The target was a carrier domain-containing protein from Acetobacteraceae.

Target sequence, possibly one domain of the protein: MLQLAAIPSIPHLPRLRTVLCDVLGVPHAKASLDLDLAEALACDEHDRHEVVVAMDVHYGIAVRDDEVEACETIADILRLVAAKHAQERRLYN

Starting minibinder sequence: PSAEEMRRRAIRIRIEQLEDLLENLRNKRGNALRRLAALEIALGAGLGDPAELRSQIEETEARIVELEKKMAEVIAKIAELRRQL

The two are predicted to dock like this:
């Protein structure tokens, strides 16, 4: 009998933020969640692909390039990762 | 505040934004340089596929050039704005 699994918070949020700061070239102390990826962080197609690679490597989460392209802020990326993590847990529990 | 004071304040705010962007680009360039060094070490040590490593080295070198071009554009814009103060 399948039991509804708890939806966990974003795993290791400080680690995820650190990975994103490294990709985006922003000091952790200046990494406000509402920073605009394109205008404030010069986030281009190369950086967005690096985010996709980092999510696969560090979390085993399959995020598509077009999904990261739709993100406007750091918070959007965090919400995307959380949604993918929750979806994958439902599929494999 | 006078109209001239308001104009100068707007210019200074824009310069500060561009200086933050320039620091961001410097950090990205630093990360690319570290990646390039790691790839060159791996190639010289015979670790992995040499053709793939050379391709990644070329891509990383091209990225560094692109970042340097963007940095030069931002530096030039800051200098232009400073002349308007």
């Amino acid at each position: 009998m399948l039991q509804l699994a708890a939806i966990p918070s974003i795993p290791h949020l400080p680690r995820l933020r650190t990975v994103l700061c490294d990709v985006l070239g922003v000091p952790h102390a200046k990494a406000s969640l509402d920073l605009d990826l394109a205008e404030a962080l010069a986030c281009d197609e190369h950086d967005r692909h690096e985010v996709v690679v980092a999510m696969d490597v560090h979390y085993g989460i399959a995020v598509r390039d077009d999904e990261v392209e739709a993100c406007e802020t750091i918070a959007d990326i965090l919400r995307l990762v959380a949604a993918k993590h929750a979806q994958e847990r439902r599929l494999y529990n | 505040p006078s109209a001239e004071e308001m104009r100068r304040r707007a210019i200074r705010i824009r310069i500060e934004q561009l200086e933050d962007l320039l620091e961001n680009l410097r950090n990205k360039r630093g990360n690319a340089l570290r990646r390039l060094a790691a790839l060159e070490i791996a190639l010289g040590a015979g670790l992995g596929d040499p053709a793939e490593l050379r391709s990644q080295i070329e891509e990383t070198e091209a990225r560094i050039v692109e970042l340097e071009k963007k940095m030069a554009e931002v530096i030039a814009k800051i200098a232009e704005l400073r002349r308007q103060l």

All structures and outcomes here were predicted computationally, and none was tested in the lab.

The first trial made the binder mutations K28G in helix 1 and K70H in helix 2, removing two positive charges. The starting design, which served as the baseline, could not be placed reliably on the target, so neither lysine had known contacts. The variant was predicted to bind more weakly. Its position was also uncertain, leaving no contacts to explain the result.

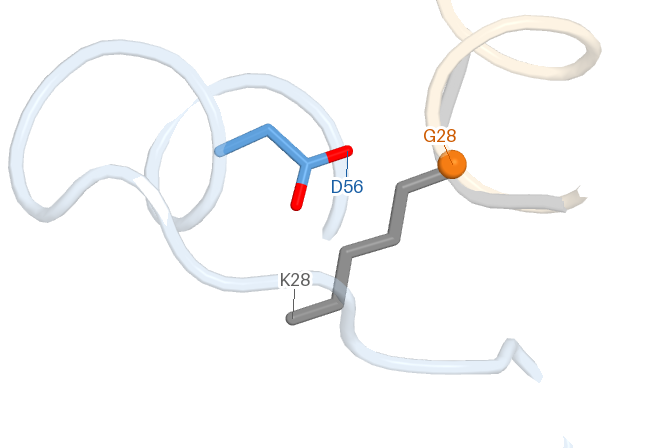
Binder K28G near target D56, with the old binder laid onto the new pose, the old side chain in gray, the new residue in orange and the target in blue. Each close-up shows one of several predicted models, with close polar atoms joined by dashes; the text counts only contacts that most of the models share.

Trial 2 tried L25K, putting a charge in place of a helix 1 leucine with no known partner. Predicted binding weakened, and no clear pose emerged to show why.

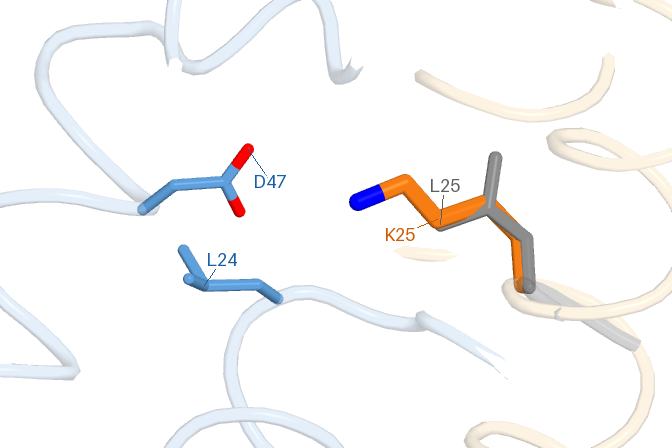
Binder L25K with target L24 and D47, the old binder overlaid on the new pose.

In trial 3, N24L and K28A made two polar residues of helix 1 nonpolar. This binder was expected to bind more weakly than the baseline, and its contacts were just as uncertain.

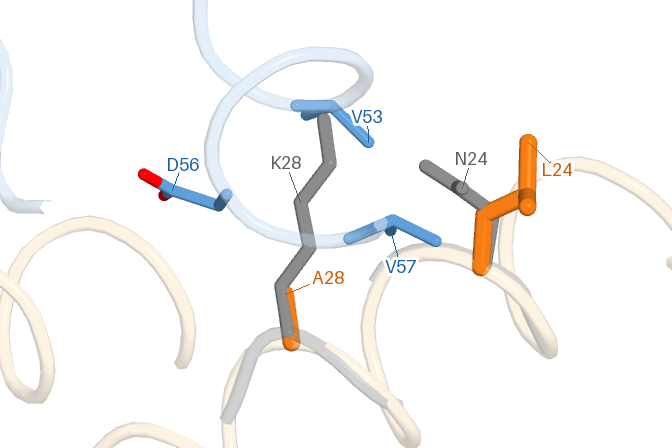
Binder N24L and K28A with target V53, D56 and V57, the old binder overlaid on the new pose.

Trial 4 exchanged a helix 1 leucine for an aromatic residue with L21F. The prediction was for weaker binding, again without a dependable pose.

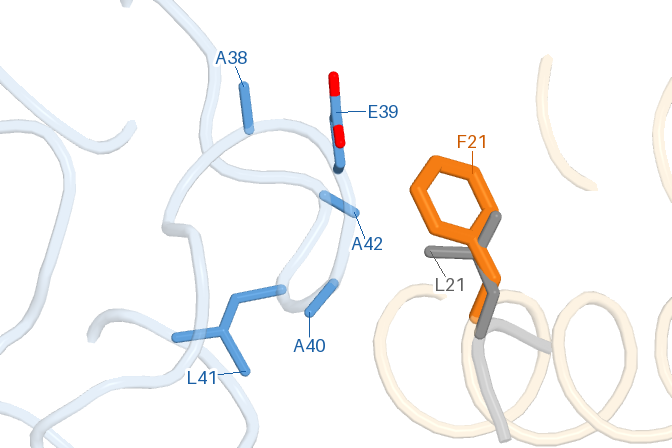
Binder L21F with target residues A38 through A42.

Trial 5 combined N27H and K28N, neighbors in helix 1, adding an imidazole ring and removing a charge. The double mutant was predicted to bind more weakly. It had no settled position, and the two effects could not be separated.

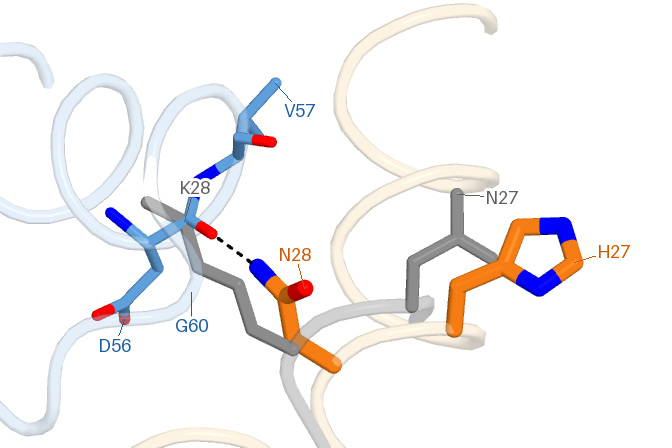
Binder N27H and K28N with target D56, V57 and G60, the old binder overlaid on the new pose.

Trial 6 returned to binder position 21 with L21Y, a ring bearing a hydroxyl. Predicted binding was weaker, as with phenylalanine. A large ring may have suited this position poorly, though no reliable contacts supported that reading.

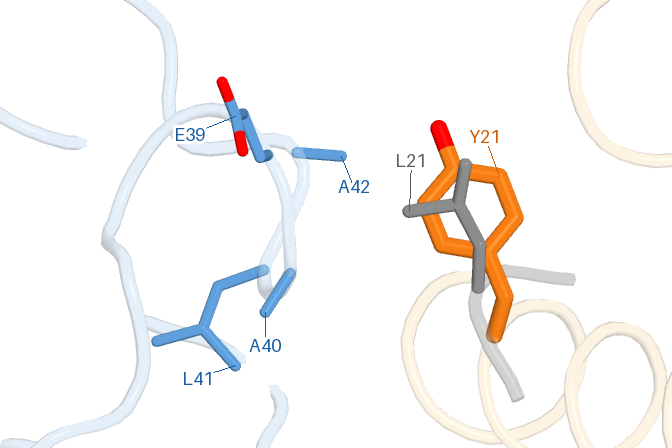
Binder L21Y with target residues E39 through A42.

N24Q, in trial 7, lengthened a helix 1 side chain by one carbon while keeping its amide. The variant was modelled as binding more weakly, and its placement stayed unresolved.

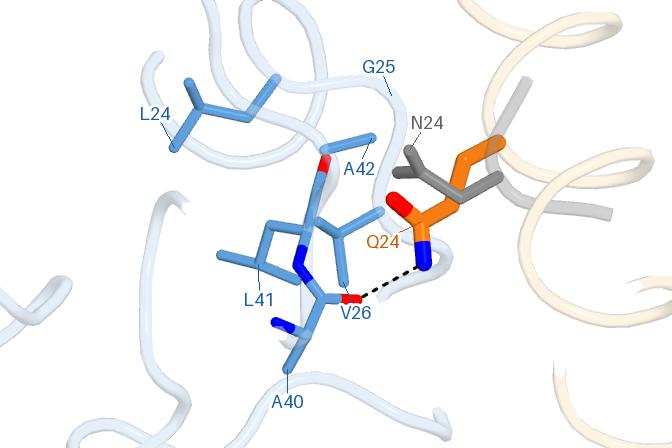
Binder N24Q with target L24 through V26 and A40 through A42.

Trial 8 made R63W in helix 2, trading a positive charge for a bulky ring. Weaker binding was predicted. The charge may have been useful against this acidic target, but there was no trustworthy pose to confirm it.

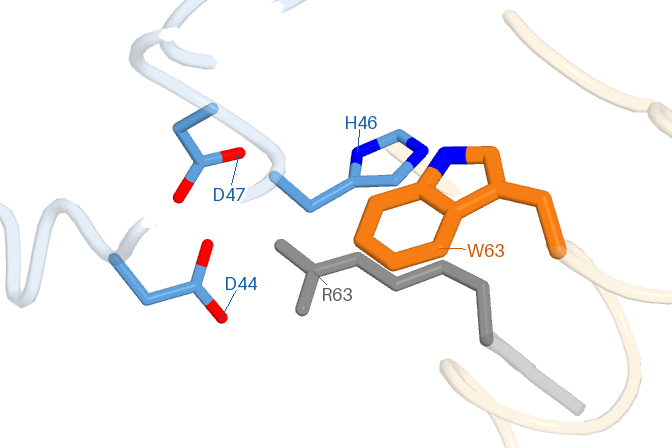
Binder R63W with target D44, H46 and D47.

Trial 9 used N27L to replace a helix 1 amide with a hydrophobic group of similar size. It was predicted to bind more weakly, with no firm contacts to interpret. The starting design remained the baseline.

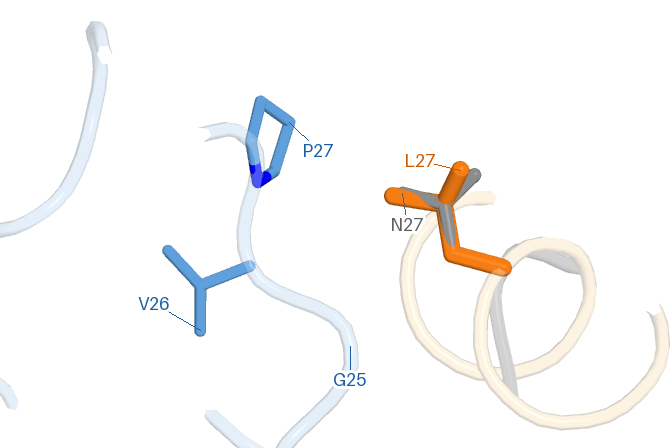
Binder N27L with target G25, V26 and P27.

Trial 10 paired two conservative mutations in helix 1, L21I and R35K, at residues whose contacts were unknown. The variant was predicted to bind more tightly and became the baseline. It also had a defined pose, in which binder I21 only grazed target E39, A40 and A42, and binder K35 made no consistent contact. Such light contacts did not explain the gain, and neither mutation could be credited alone.

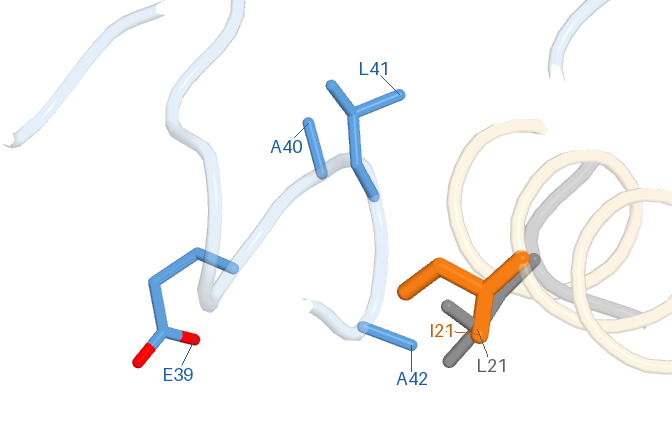
Binder L21I with target E39, A40, L41 and A42.

Trial 11 applied K70F to this baseline, in which the helix 2 lysine formed a salt bridge with target D44. Predicted binding became far weaker, and the pose was no longer reliable. Phenylalanine cannot pair with a carboxylate, so the lost salt bridge had probably helped hold the binder in place.

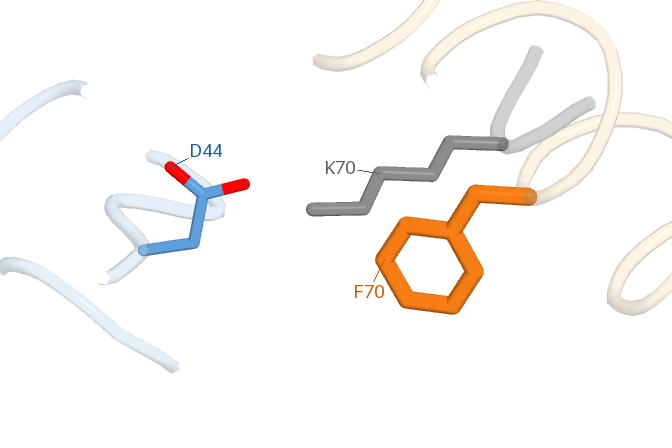
Binder K70F with target D44.

Trial 12 made N24H and K28W. Binder N24 had hydrogen-bonded to the backbone of target L24 and G25 and rested against G25 and L41. Binder K28 had lain against target L24 and D47, forming a salt bridge with D47 and hydrogen bonds to the backbone of L41 and A42. The variant was predicted to bind much more weakly and could not be placed with confidence. Tryptophan could not reproduce the lysine's charge pairing, a plausible cause, although the histidine may have contributed.

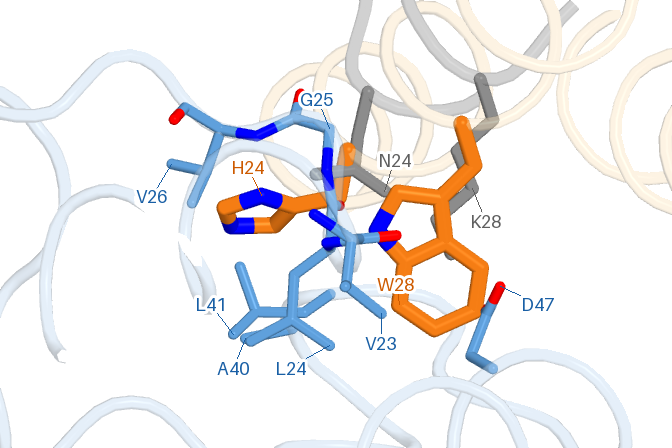
Binder N24H and K28W laid onto the earlier design's pose, with target residues including L24, G25, L41 and D47.

In trial 13, K28L changed that same lysine, while R63K changed a helix 2 arginine that had formed salt bridges with target D44 and D47 and leaned on H46. Much weaker binding was predicted, with no definite pose. Both binder partners of target D47 had been altered: leucine has no charge, and lysine spans two carboxylates less readily than arginine does. Either mutation or both could have been responsible.

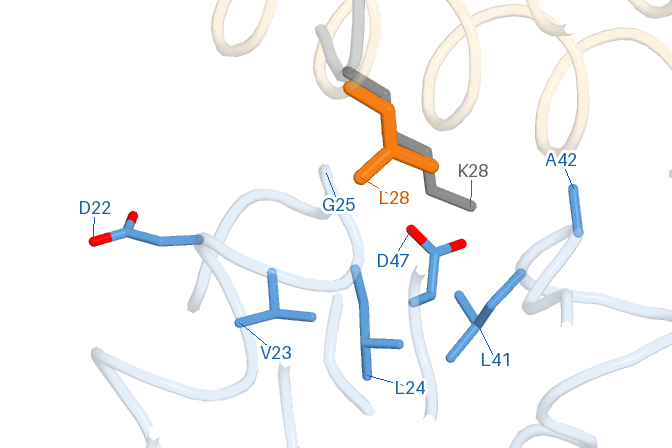
Binder K28L laid onto the earlier design's pose, with target residues including L24, L41, A42 and D47.

Trial 14 made N24I alone, replacing the amide that bonded to the backbone of target L24 and G25. This design was predicted to bind far more tightly and became the baseline. Binder I24 nestled against target G25, V26 and L41. Nearby, binder D20 gained packing against target K30, and binder E23 against target P27, while binder K28 moved its backbone hydrogen bonding from target L41 and A42 to target L24. The nonpolar patch formed by target V26 and L41 probably suited a hydrophobic side chain better, and the lysine may have made up for some of the lost hydrogen bonding.

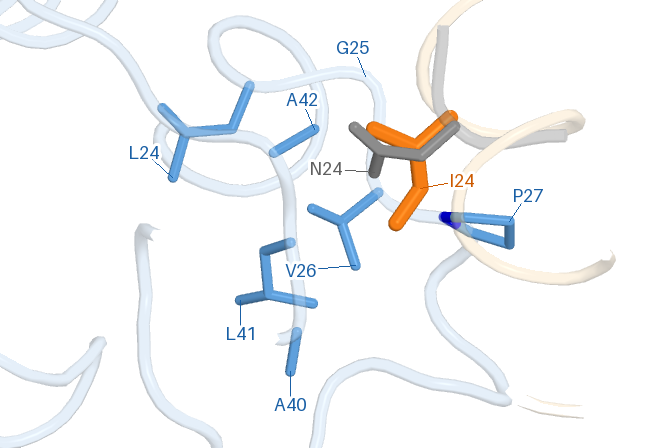
Binder N24I with target L24 through P27 and A40 through A42.

Trial 15 tested D20N in helix 1, where the aspartate lay against target K30 and formed a salt bridge with it. Predicted binding was about the same, and the baseline kept D20. Binder N20 still touched target K30, now with a hydrogen bond, and binder K28 regained a bond to the backbone of target A42. A neutral polar partner seemed to serve here about as well as a charged one.

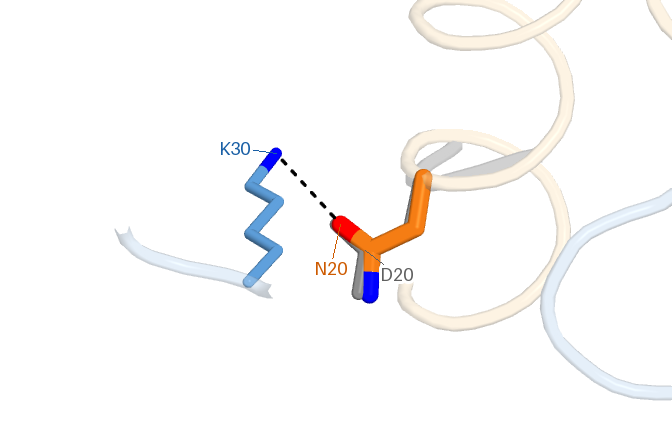
Binder D20N with target K30.

Trial 16 combined I24A and K28P. Binder I24 had covered target G25, V26 and L41, while binder K28 had bonded to the backbone of target L24, touched A42 and paired with D47. The variant was expected to bind far more weakly, and its position became uncertain. Alanine offers little surface for packing, and proline both removes the charge and tends to break a helix, so several causes were plausible.

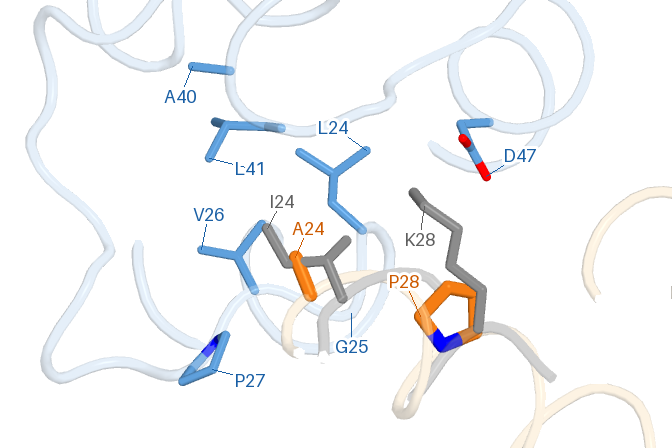
Binder I24A and K28P laid onto the earlier design's pose, with target residues including L24, G25, V26, L41 and D47.

Trial 17 made I24F, putting a ring where the isoleucine met target G25, V26 and L41. Tighter binding was predicted, and the mutation was carried into the baseline. Binder F24 kept those contacts and also reached target P27 and K30. Binder E23 stopped packing against target P27, and binder K28 exchanged its bond to target L24 and its packing against A42 for a bond to the A42 backbone. The gain likely came from the ring covering more of the target's loop.

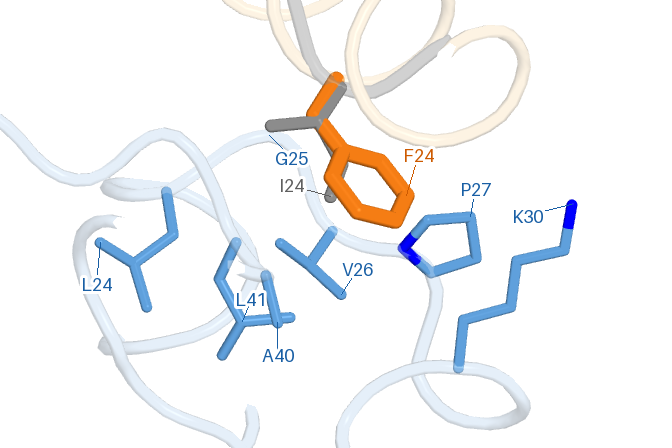
Binder I24F with target residues including G25, V26, P27, K30 and L41.

Trial 18 introduced L25F and N27Y. Binder L25 had rested on target A42, and binder N27 had touched target G25 and hydrogen-bonded to its backbone. The variant was predicted to bind much more weakly and was not kept. Binder F25 and Y27 still touched the same respective partners, but the hydrogen bond was gone, as was a salt bridge between binder E23 and target K30. The added bulk apparently cost polar contacts without reaching anything new, though each mutation's share was unknown.

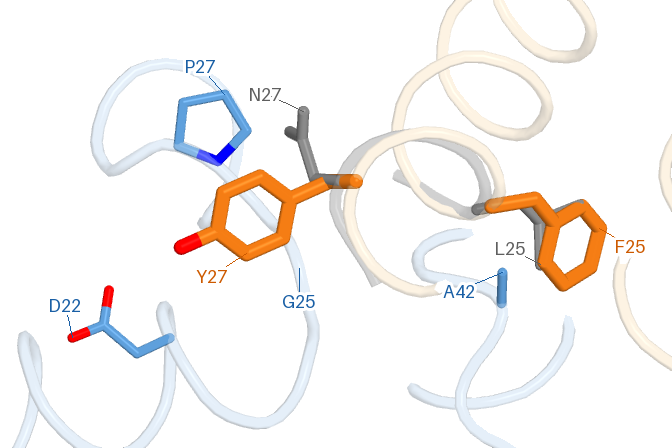
Binder L25F and N27Y with target D22, G25, P27 and A42.

The best design overall came from trial 17 and carried L21I, N24F and R35K relative to the start. It had a confidently modelled interface and was predicted to bind far more tightly than the starting design.

Final sequence: PSAEEMRRRAIRIRIEQLEDILEFLRNKRGNALRKLAALEIALGAGLGDPAELRSQIEETEARIVELEKKMAEVIAKIAELRRQL

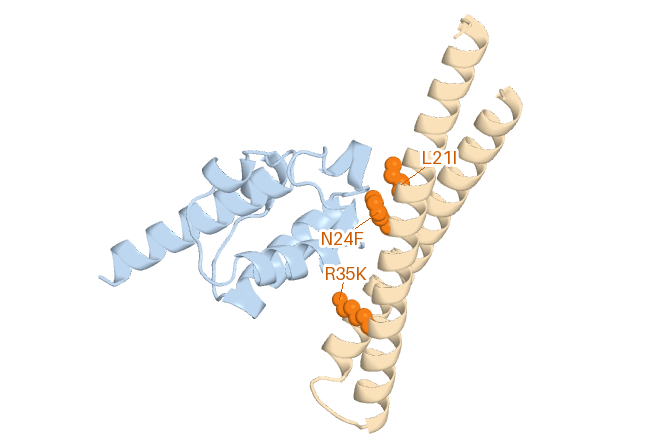
The whole final complex, with the target in pale blue, the binder in pale orange and the side chains changed by L21I, N24F and R35K as orange spheres.

The predictions favored a hydrophobic contact flanked by polar and charged ones. Binder position 24 did best with a large nonpolar side chain against the target's G25 to P27 loop and L41, with phenylalanine ahead of isoleucine and isoleucine well ahead of asparagine. The target's acidic D44 and D47 called for positive partners, supplied by binder K28, R63 and K70. Every variant that altered one of these was predicted to bind more weakly, although K28 was never mutated alone.

Around that core, the favored binder kept L25 against target A42, and the small amides N27 and N31 bonded to the backbone of target G25 and D22, respectively. Binder D20 and E23 paired with target K30, with asparagine tolerated at position 20, while binder I21 and K35 were supported only as a pair. The predictions argued against removing the positive charges facing target D44 and D47, placing lysine at binder position 25 or leucine at 27, and adding aromatic rings at 21 or at 25 and 27 together.